Interviewer: What is the target?

Designer: A DUF309 domain-containing protein from Deinococcus, possibly just one domain of it. A nanobody binds a mostly helical site on it in the models.

Interviewer: The target sequence is MFTAADQQAFEEGVRLFDVGQWWEAHEAWEGPWLTAQGPDRAFLQALILLAAALHRRWHYGSLTHRNFHKAVKYLDTLPDEYGGVQLAHLRAAVWDALHTPDVFPRIPRQP

The starting nanobody is QVQLQESGGGLVQAGGSLRLSCAASGNTSSIYLMGWYRQAPGKEREFVAAIRSNGKTYYADSVKGRFTISRDNAKNTVYLQMNSLKPEDTAVYYCASFWDDYWGQGTQVTVSS

Computed backbone of the complex, before any changes:
Amino acid sequence: MFTAADQQAFEEGVRLFDVGQWWEAHEAWEGPWLTAQGPDRAFLQALILLAAALHRRWHYGSLTHRNFHKAVKYLDTLPDEYGGVQLAHLRAAVWDALHTPDVFPRIPRQP
Amino acid sequence: QVQLQESGGGLVQAGGSLRLSCAASGNTSSIYLMGWYRQAPGKEREFVAAIRSNGKTYYADSVKGRFTISRDNAKNTVYLQMNSLKPEDTAVYYCASFWDDYWGQGTQVTVSS
């Protein structure tokens, strides 16, 4: 899917996301996303937007969830599993976390 | 909605310089990251440069040292200074605003040998 460097950046973003460092996670994913094309670009953009939605909700008190709704547009172009990630489960977990304080969703990485 | 308007393209001899501008208008409060992509005939659109609202920059390897991106947040405008231009820089240059994926209409840059 990615070059070795882009794979490392992707994995670092996953690690950061899983510990609730959502701003840092989206930053890790931006580099690979800028040069990505096709489904890989949509995949990374969705992850970036999901992390941004959580960040804005819990660090700035946003209640609009605009970035979540934008992420859905990209997720809708992808299969339920892509890039080793269960995207349908991720979408549901992030939506629940936007409405429940102190819930830290993890990237669901299973075949 | 955000509208992006590029300007500054044109014809220039190899070794020359051009400065591109991209002005954003509309609901610009959501603009975090702006940048440039380019597309030559028969090729896929490729990344050129991007700048965050905090000033952090990104460059494609093919333009590092020759191109400089900058930003005037008060005007919601980004600039691409292109120096030491080569014929392979010939392309339509598109301004983009992220993460909403807004694109300008493109401005032609042609570098003659």
């Amino acid at each position: 899917m990615f070059t070795a460097a882009d794979q490392q950046a992707f994995e670092e973003g996953v690690r950061l996301f899983d510990v609730g460092q959502w701003w840092e996670a989206h930053e890790a994913w931006e580099g690979p996303w800028l040069t990505a094309q096709g489904p890989d670009r949509a995949f990374l953009q969705a992850l970036i937007l999901l992390a941004a939605a959580l960040h804005r909700r819990w660090h700035y008190g946003s209640l609009t969830h605009r970035n979540f709704h934008k992420a859905v547009k990209y997720l809708d172009t992808l299969p339920d599993e892509y890039g080793g990630v269960q995207l349908a489960h991720l979408r549901a977990a992030v939506w629940d976390a936007l409405h429940t304080p102190d819930v830290f969703p993890r990237i669901p990485r299973q075949p | 909605q955000v509208q992006l308007q590029e300007s500054g393209g044109g014809l220039v001899q190899a070794g020359g310089s051009l400065r591109l501008s991209c002005a954003a208008s509309g609901n610009t409060s959501s603009i975090y990251l702006m940048g440039w992509y380019r597309q030559a005939p028969g090729k896929e659109r490729e990344f050129v440069a991007a700048i965050r609202s905090n000033g952090k920059t990104y460059y494609a390897d093919s333009v590092k040292g020759r191109f400089t991106i900058s930003r005037d947040n008060a005007k919601n405008t980004v600039y691409l200074q292109m120096n030491s231009l080569k014929p392979e820089d010939t392309a339509v240059y598109y301004c983009a605003s992220f993460w909403d994926d807004y694109w300008g209409q493109g401005t032609q840059v042609t570098v003659s040998s």

How do they meet?

Designer: Numbering sequentially along each chain, the nanobody's framework residue Phe47 and CDR2 residues Ala50 and Tyr58 surround target Leu34. CDR2's Arg52 pairs with target Glu27 and Glu30. CDR1's Tyr32 rests on target Trp23, and CDR3's Phe98 on target Trp33. Every structure and binding outcome here is computed, not measured.

Interviewer: Would a mutant with Phe98 to Trp, Trp99 to Ala and Asp101 to Trp, all in CDR3, bind better or worse?

Designer: Far worse, by prediction, with no reliable pose. Trp99 lies against target Trp23, His26, Ile48, Leu49 and Ala52, which alanine could hardly cover, but the added bulk on either side may matter too.

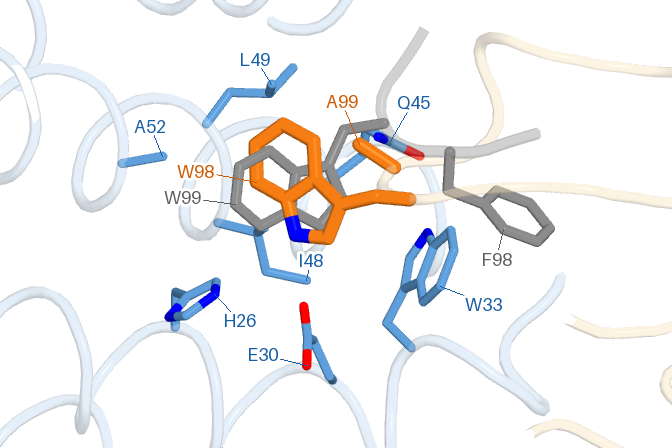
Trp99 to Ala and Phe98 to Trp near target His26, Trp33 and Ile48, with old side chains gray, new ones orange and target residues blue. These views use one predicted model apiece and draw its polar contacts as dashes; only those that persist from model to model count as bonds in the text.

Interviewer: How do Asn27 to Phe and Tyr32 to His in CDR1, with Phe98 to Met, change affinity?

Designer: They probably leave it about unchanged. Position 27 makes no stable contact either way. His32 keeps target Trp23 and hydrogen-bonds to Glu30, while Met98 keeps target Trp33 and adds a backbone bond to Gln45. The start remains the working design.

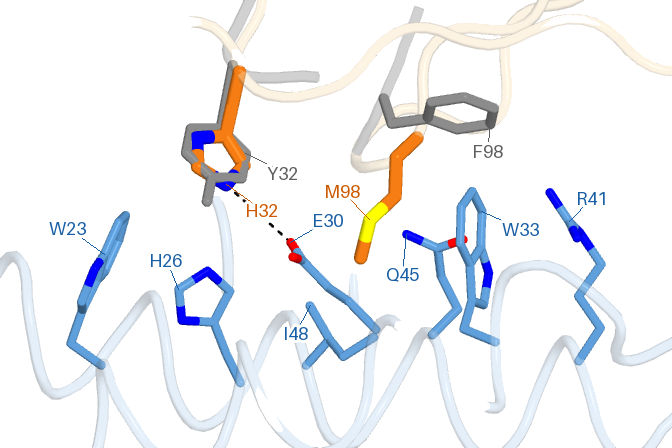
Tyr32 to His and Phe98 to Met near target Trp23, Glu30 and Trp33.

Interviewer: Is weaker binding predicted with Asn27 to Gln, Leu33 to Phe in CDR1, and Arg52 to Ser?

Designer: Yes, much weaker binding is predicted, and the pose becomes uncertain. Serine cannot replace arginine's salt bridges to target Glu27 and Glu30, a plausible cause.

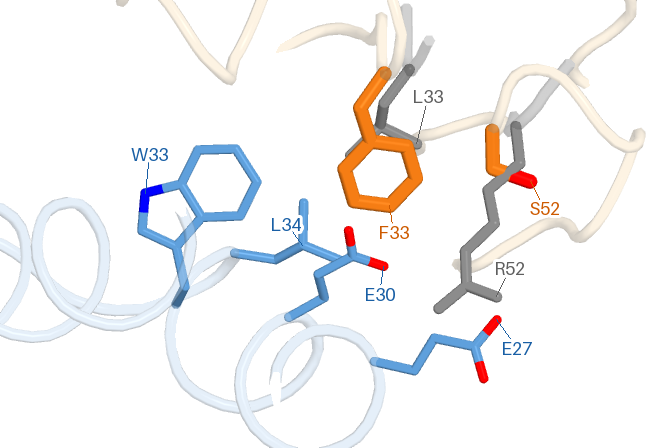
Leu33 to Phe and Arg52 to Ser near target Glu27, Glu30 and Leu34.

Interviewer: Suppose we swap just Tyr58 to Gln. Is that an upgrade?

Designer: Yes, a predicted upgrade, and our new working design. Glutamine still packs against target Leu34, but its hydrogen bond goes to the backbone of target Gly31 instead of to Glu30. The flexible amide may fit this helix surface better.

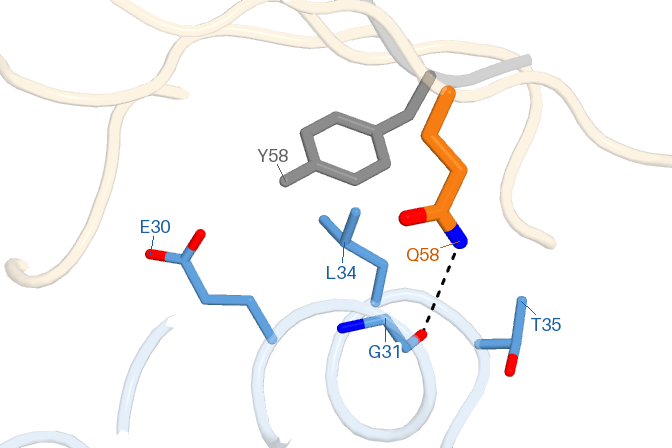
Tyr58 to Gln near target Glu30, Gly31 and Leu34.

Interviewer: True or false: Leu33 to Lys, Ala50 to Asp and Gln58 to Ile would favor binding.

Designer: False; they are expected to disfavor it heavily, leaving no convincing pose. Charges arrive beside the hydrophobic target Leu34, and isoleucine cannot keep glutamine's hydrogen bond.

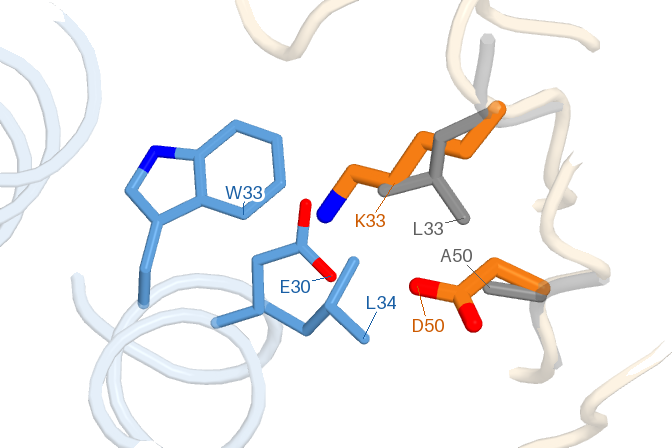
Leu33 to Lys and Ala50 to Asp, overlaid on the earlier pose, near target Glu30, Trp33 and Leu34.

Interviewer: Better or worse with Leu33 to Pro, Ala50 to Asp, Arg52 to Val and Phe98 to Arg?

Designer: Much worse in the model, which finds no dependable arrangement. Arg52's salt bridges cannot survive, and charges replace nonpolar groups facing target Leu34 and Trp33. Any of these could contribute.

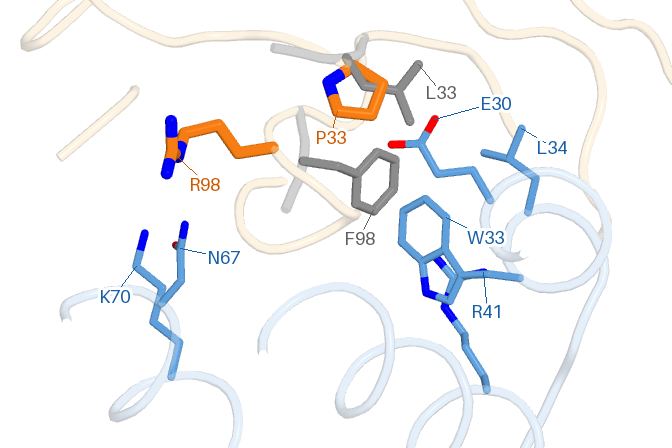
Phe98 to Arg and Leu33 to Pro, overlaid on the earlier pose, near target Glu30, Trp33 and Arg41.

Interviewer: What do Tyr32 to Thr, Gln58 to Ser, Trp99 to Val and Asp101 to Gln do to affinity?

Designer: They probably lower it. The shorter Thr32 only grazes target Trp23 and Glu30, and Ser58 loses target Gly31 and hardly reaches Leu34. Val99 touches target Leu49 in place of His26, Ile48 and Ala52. Position 101 moves its hydrogen bond from target Tyr74 to Arg41. The packing seems thinner overall.

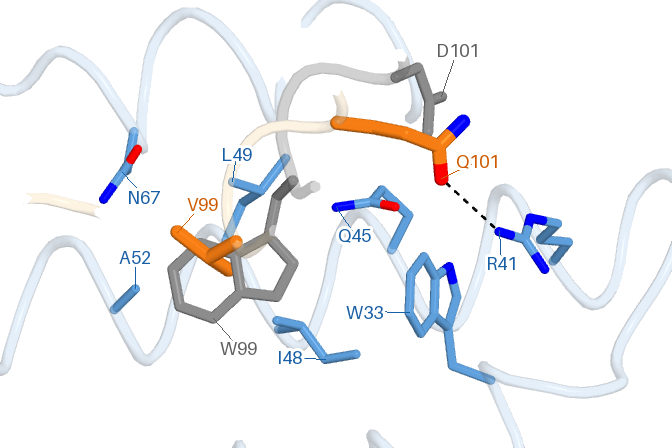
Trp99 to Val and Asp101 to Gln near target Arg41, Gln45 and Leu49.

Interviewer: Is a mutant with Arg52 to Tyr, Gln58 to Tyr and Trp99 to Tyr expected to bind less well?

Designer: Yes, the predicted binding is far weaker, without a trustworthy pose. Tyrosine lacks Arg52's charge for the target glutamates, and the earlier gain at 58 is undone.

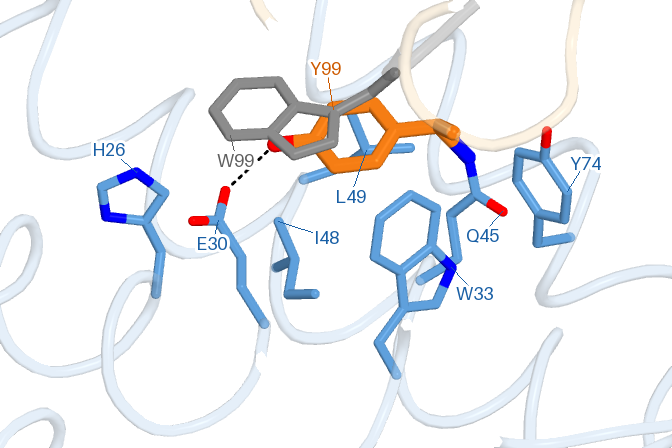
Trp99 to Tyr near target His26, Glu30 and Ile48.

Interviewer: Would Leu33 to Phe alone be an upgrade?

Designer: No, a predicted downgrade. Leucine only brushes the target, whereas phenylalanine presses on its Glu30 and Leu34. However, Tyr32 loses its packing on target Glu30, and Gln58 its bond to target Gly31. The ring apparently gains contact at its neighbors' expense.

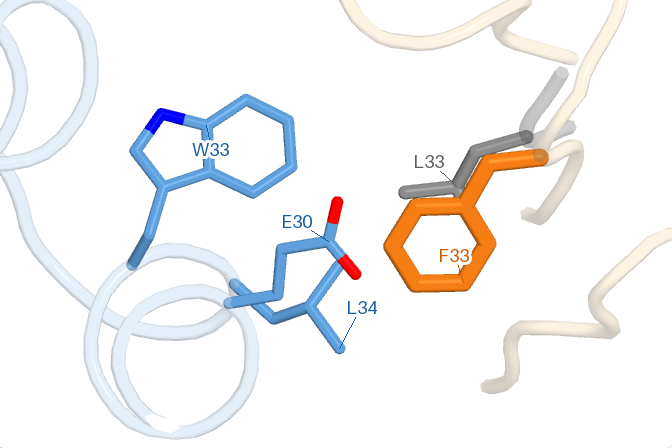
Leu33 to Phe near target Glu30, Trp33 and Leu34.

Interviewer: True or false: Tyr32 to Asn, Leu33 to Trp and Ala50 to Ile would help binding.

Designer: False; they are predicted to hurt it. The nanobody's Trp33 reaches target Glu30 and Ile50 keeps target Leu34, but Asn32 loses hold of target Trp23 and Glu30. Gln58's hydrogen bond again disappears with a large ring at 33.

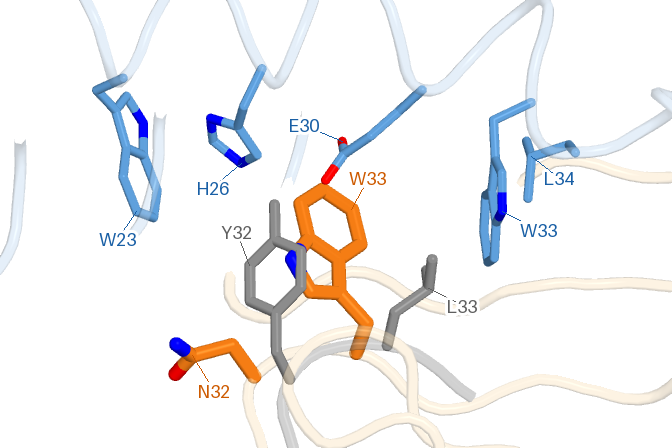
Leu33 to Trp and Tyr32 to Asn near target Trp23, Glu30 and Leu34.

Interviewer: Would Asn54 to Ser in CDR2, Phe98 to Leu and Trp99 to Asn bind better or worse?

Designer: Better, by prediction, so this becomes the working design. Leu98 keeps target Trp33, and position 54 stays clear of the interface. Asn99 gives up tryptophan's contacts, while nanobody Asp100 and Asp101 lose their bonds to target Lys70 and Tyr74. The contacts don't explain the gain, but Trp99 appears dispensable here.

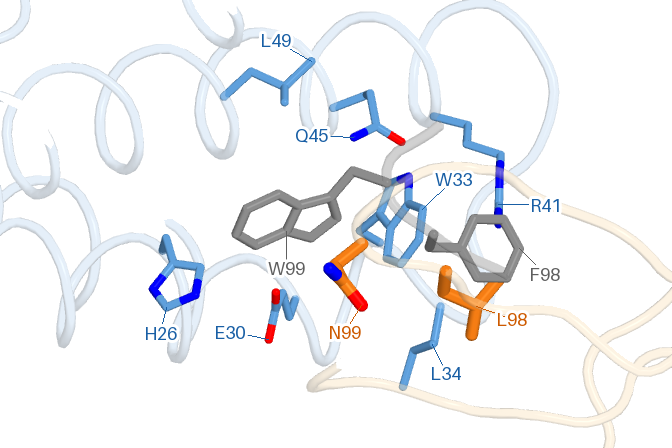
Trp99 to Asn and Phe98 to Leu near target His26, Trp33 and Gln45.

Interviewer: How is affinity affected by Arg52 to Tyr, Leu98 to Trp and Asp101 to Tyr?

Designer: It probably falls sharply, and no clear pose emerges. The salt bridge to target Glu30 is removed, and tryptophan may crowd target Trp33.

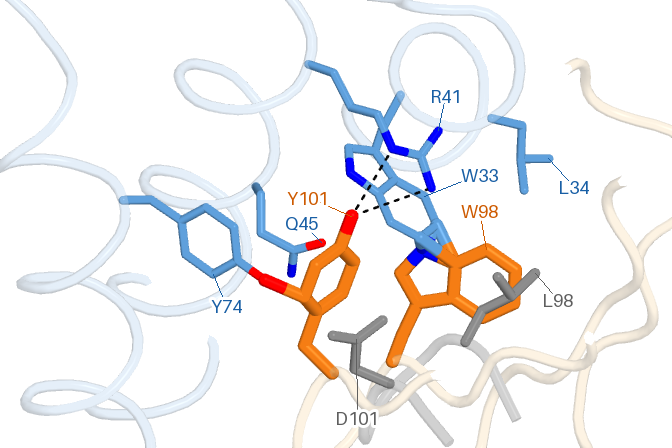
Leu98 to Trp and Asp101 to Tyr near target Trp33, Arg41 and Tyr74.

Interviewer: Is weaker binding expected from Tyr32 to Gly, Leu33 to Ile, Arg52 to Ser and Asp101 to Glu?

Designer: Yes, a large loss is expected; the placement is unreliable. Tyr32 now rests on target Trp23 and hydrogen-bonds to His26 and Glu30. Glycine offers none of that, and Arg52's charge goes too.

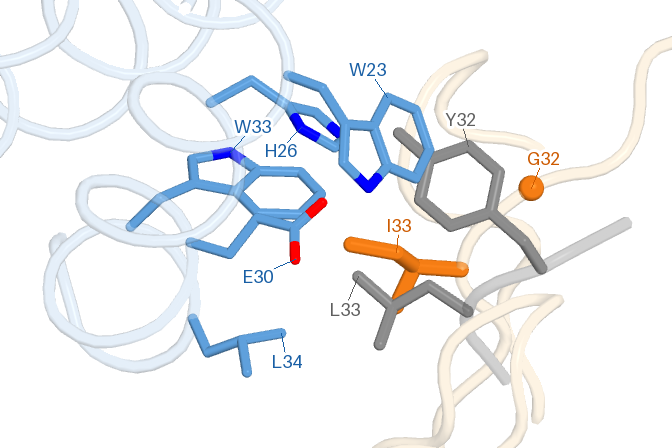
Leu33 to Ile and Tyr32 to Gly near target Trp23, His26 and Glu30.

Interviewer: Suppose we take Tyr32 to Asp, Ala50 to Leu, Leu98 to Lys and Asp101 to Asn. An upgrade?

Designer: No, a steep predicted downgrade, with no settled pose even though Arg52 stays. Asp32 might repel target Glu30, and Lys98 brings charge to the nonpolar contact with target Trp33.

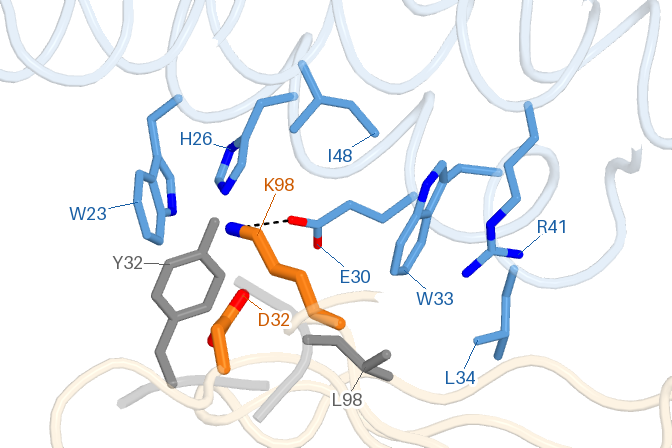
Leu98 to Lys and Tyr32 to Asp near target Trp23, Glu30 and Trp33.

Interviewer: True or false: Ser30 to Ala in CDR1, with Lys56 to Thr, Thr57 to Ile and Gln58 to Phe in CDR2, would favor binding.

Designer: True, as modelled, and the working design takes these substitutions. Phe58 drops the hydrogen bond but lies against target Gly31 and Leu34; glycine's lack of a side chain may leave room for a flat ring. Arg52 gains packing and a backbone bond with target Glu27. The other substitutions make no steady contact, yet could help indirectly, so Phe58 cannot take sole credit.

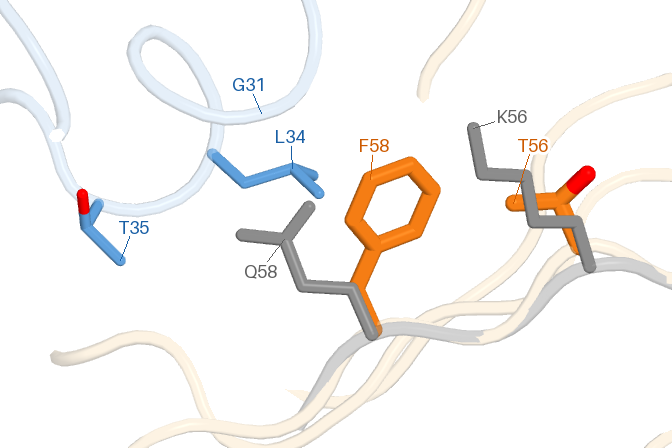
Gln58 to Phe and Lys56 to Thr near target Gly31, Leu34 and Thr35.

Interviewer: Better or worse with Leu33 to Ile, Ala50 to Leu, Phe58 to Tyr and Leu98 to Ile?

Designer: Far worse by prediction, with the pose in doubt. The substitutions look mild, but extra bulk at 50 and a hydroxyl at 58 may disturb the fit around target Leu34.

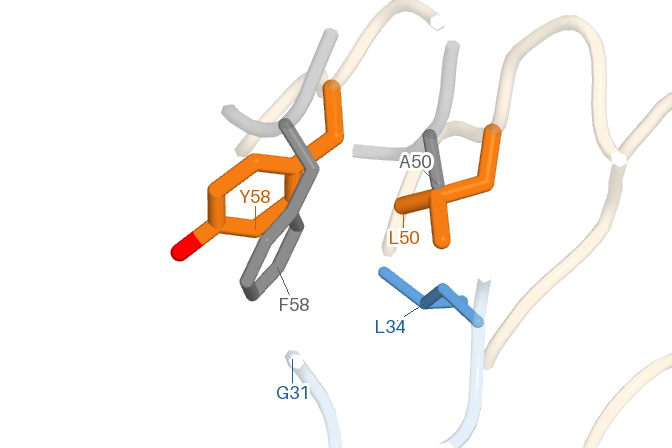
Phe58 to Tyr and Ala50 to Leu near target Gly31 and Leu34.

Interviewer: And how do Leu33 to Phe, Ala50 to Leu and Phe58 to Tyr change affinity?

Designer: They probably lower it greatly, again without a credible pose. Leu98 is intact this time, which points toward crowding around target Leu34, where all these side chains grow.

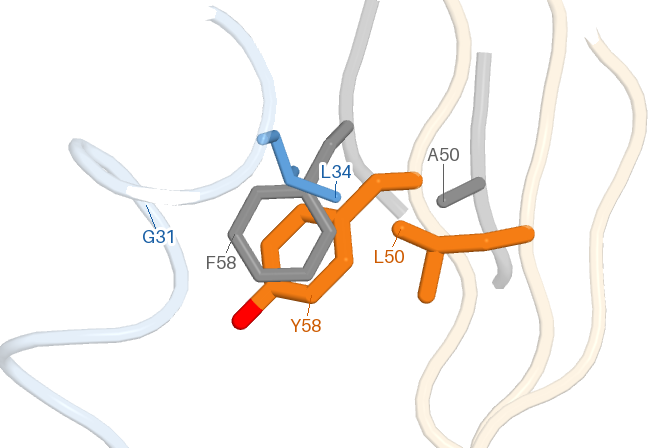
Phe58 to Tyr and Ala50 to Leu beside target Gly31 and Leu34.

Interviewer: Would Tyr32 to Phe, Arg52 to Ser and Asp101 to Pro be expected to weaken binding?

Designer: Yes, much weaker binding is predicted, with no secure placement. Phenylalanine could still cover target Trp23, so I suspect the loss of Arg52's hold on target Glu27 and Glu30, though proline could also distort CDR3.

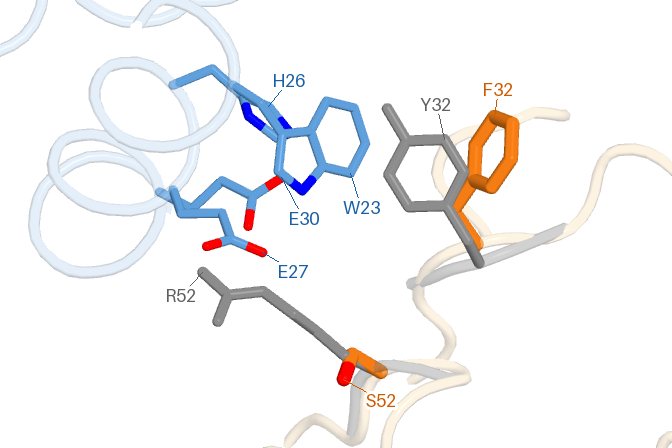
Tyr32 to Phe and Arg52 to Ser, overlaid on the earlier pose, near target Trp23, Glu27 and Glu30.

Interviewer: Which design is best overall?

Designer: The one carrying Ser30 to Ala, Asn54 to Ser, Lys56 to Thr, Thr57 to Ile, Tyr58 to Phe, Phe98 to Leu and Trp99 to Asn. It is predicted to bind far better than the start, with moderate confidence in its interface.

Its sequence is QVQLQESGGGLVQAGGSLRLSCAASGNTSAIYLMGWYRQAPGKEREFVAAIRSSGTIFYADSVKGRFTISRDNAKNTVYLQMNSLKPEDTAVYYCASLNDDYWGQGTQVTVSS

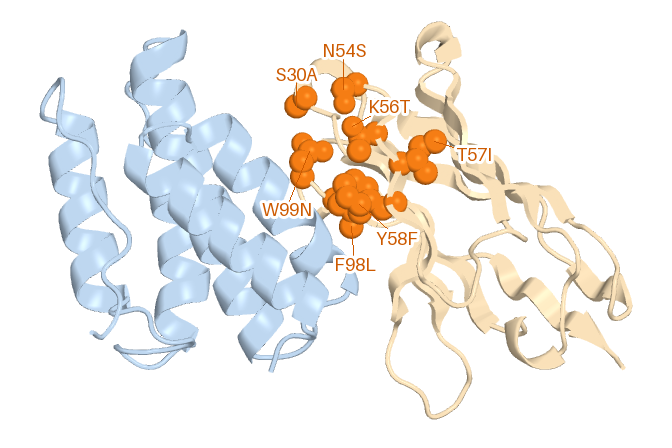
The final complex, target pale blue and nanobody pale orange, with side chains that differ from the start as orange spheres.

Interviewer: What does this target want from a binder?

Designer: The predictions favor a snug nonpolar surround for target Leu34, built from Phe47, a small Ala50 and Phe58, with glutamine also suiting 58. They favor arginine at 52 for target Glu27 and Glu30. Every mutant lacking it fares far worse, though none changes it alone. Target Trp23 suits a ring at 32, and target Trp33 suits leucine, methionine or phenylalanine at 98.

The framework contributes too, though it is never varied: Tyr37 hydrogen-bonds to the target's Leu34 backbone and Arg41, while Glu44 and Arg45 meet its loop residue Gln37.

The predictions argue against a large ring at 33. Less firmly, since these come only in combination, they disfavor bulk or charge at 50, short side chains at 32, and charge or tryptophan at 98. Additional contacts alone do not make a better predicted binder.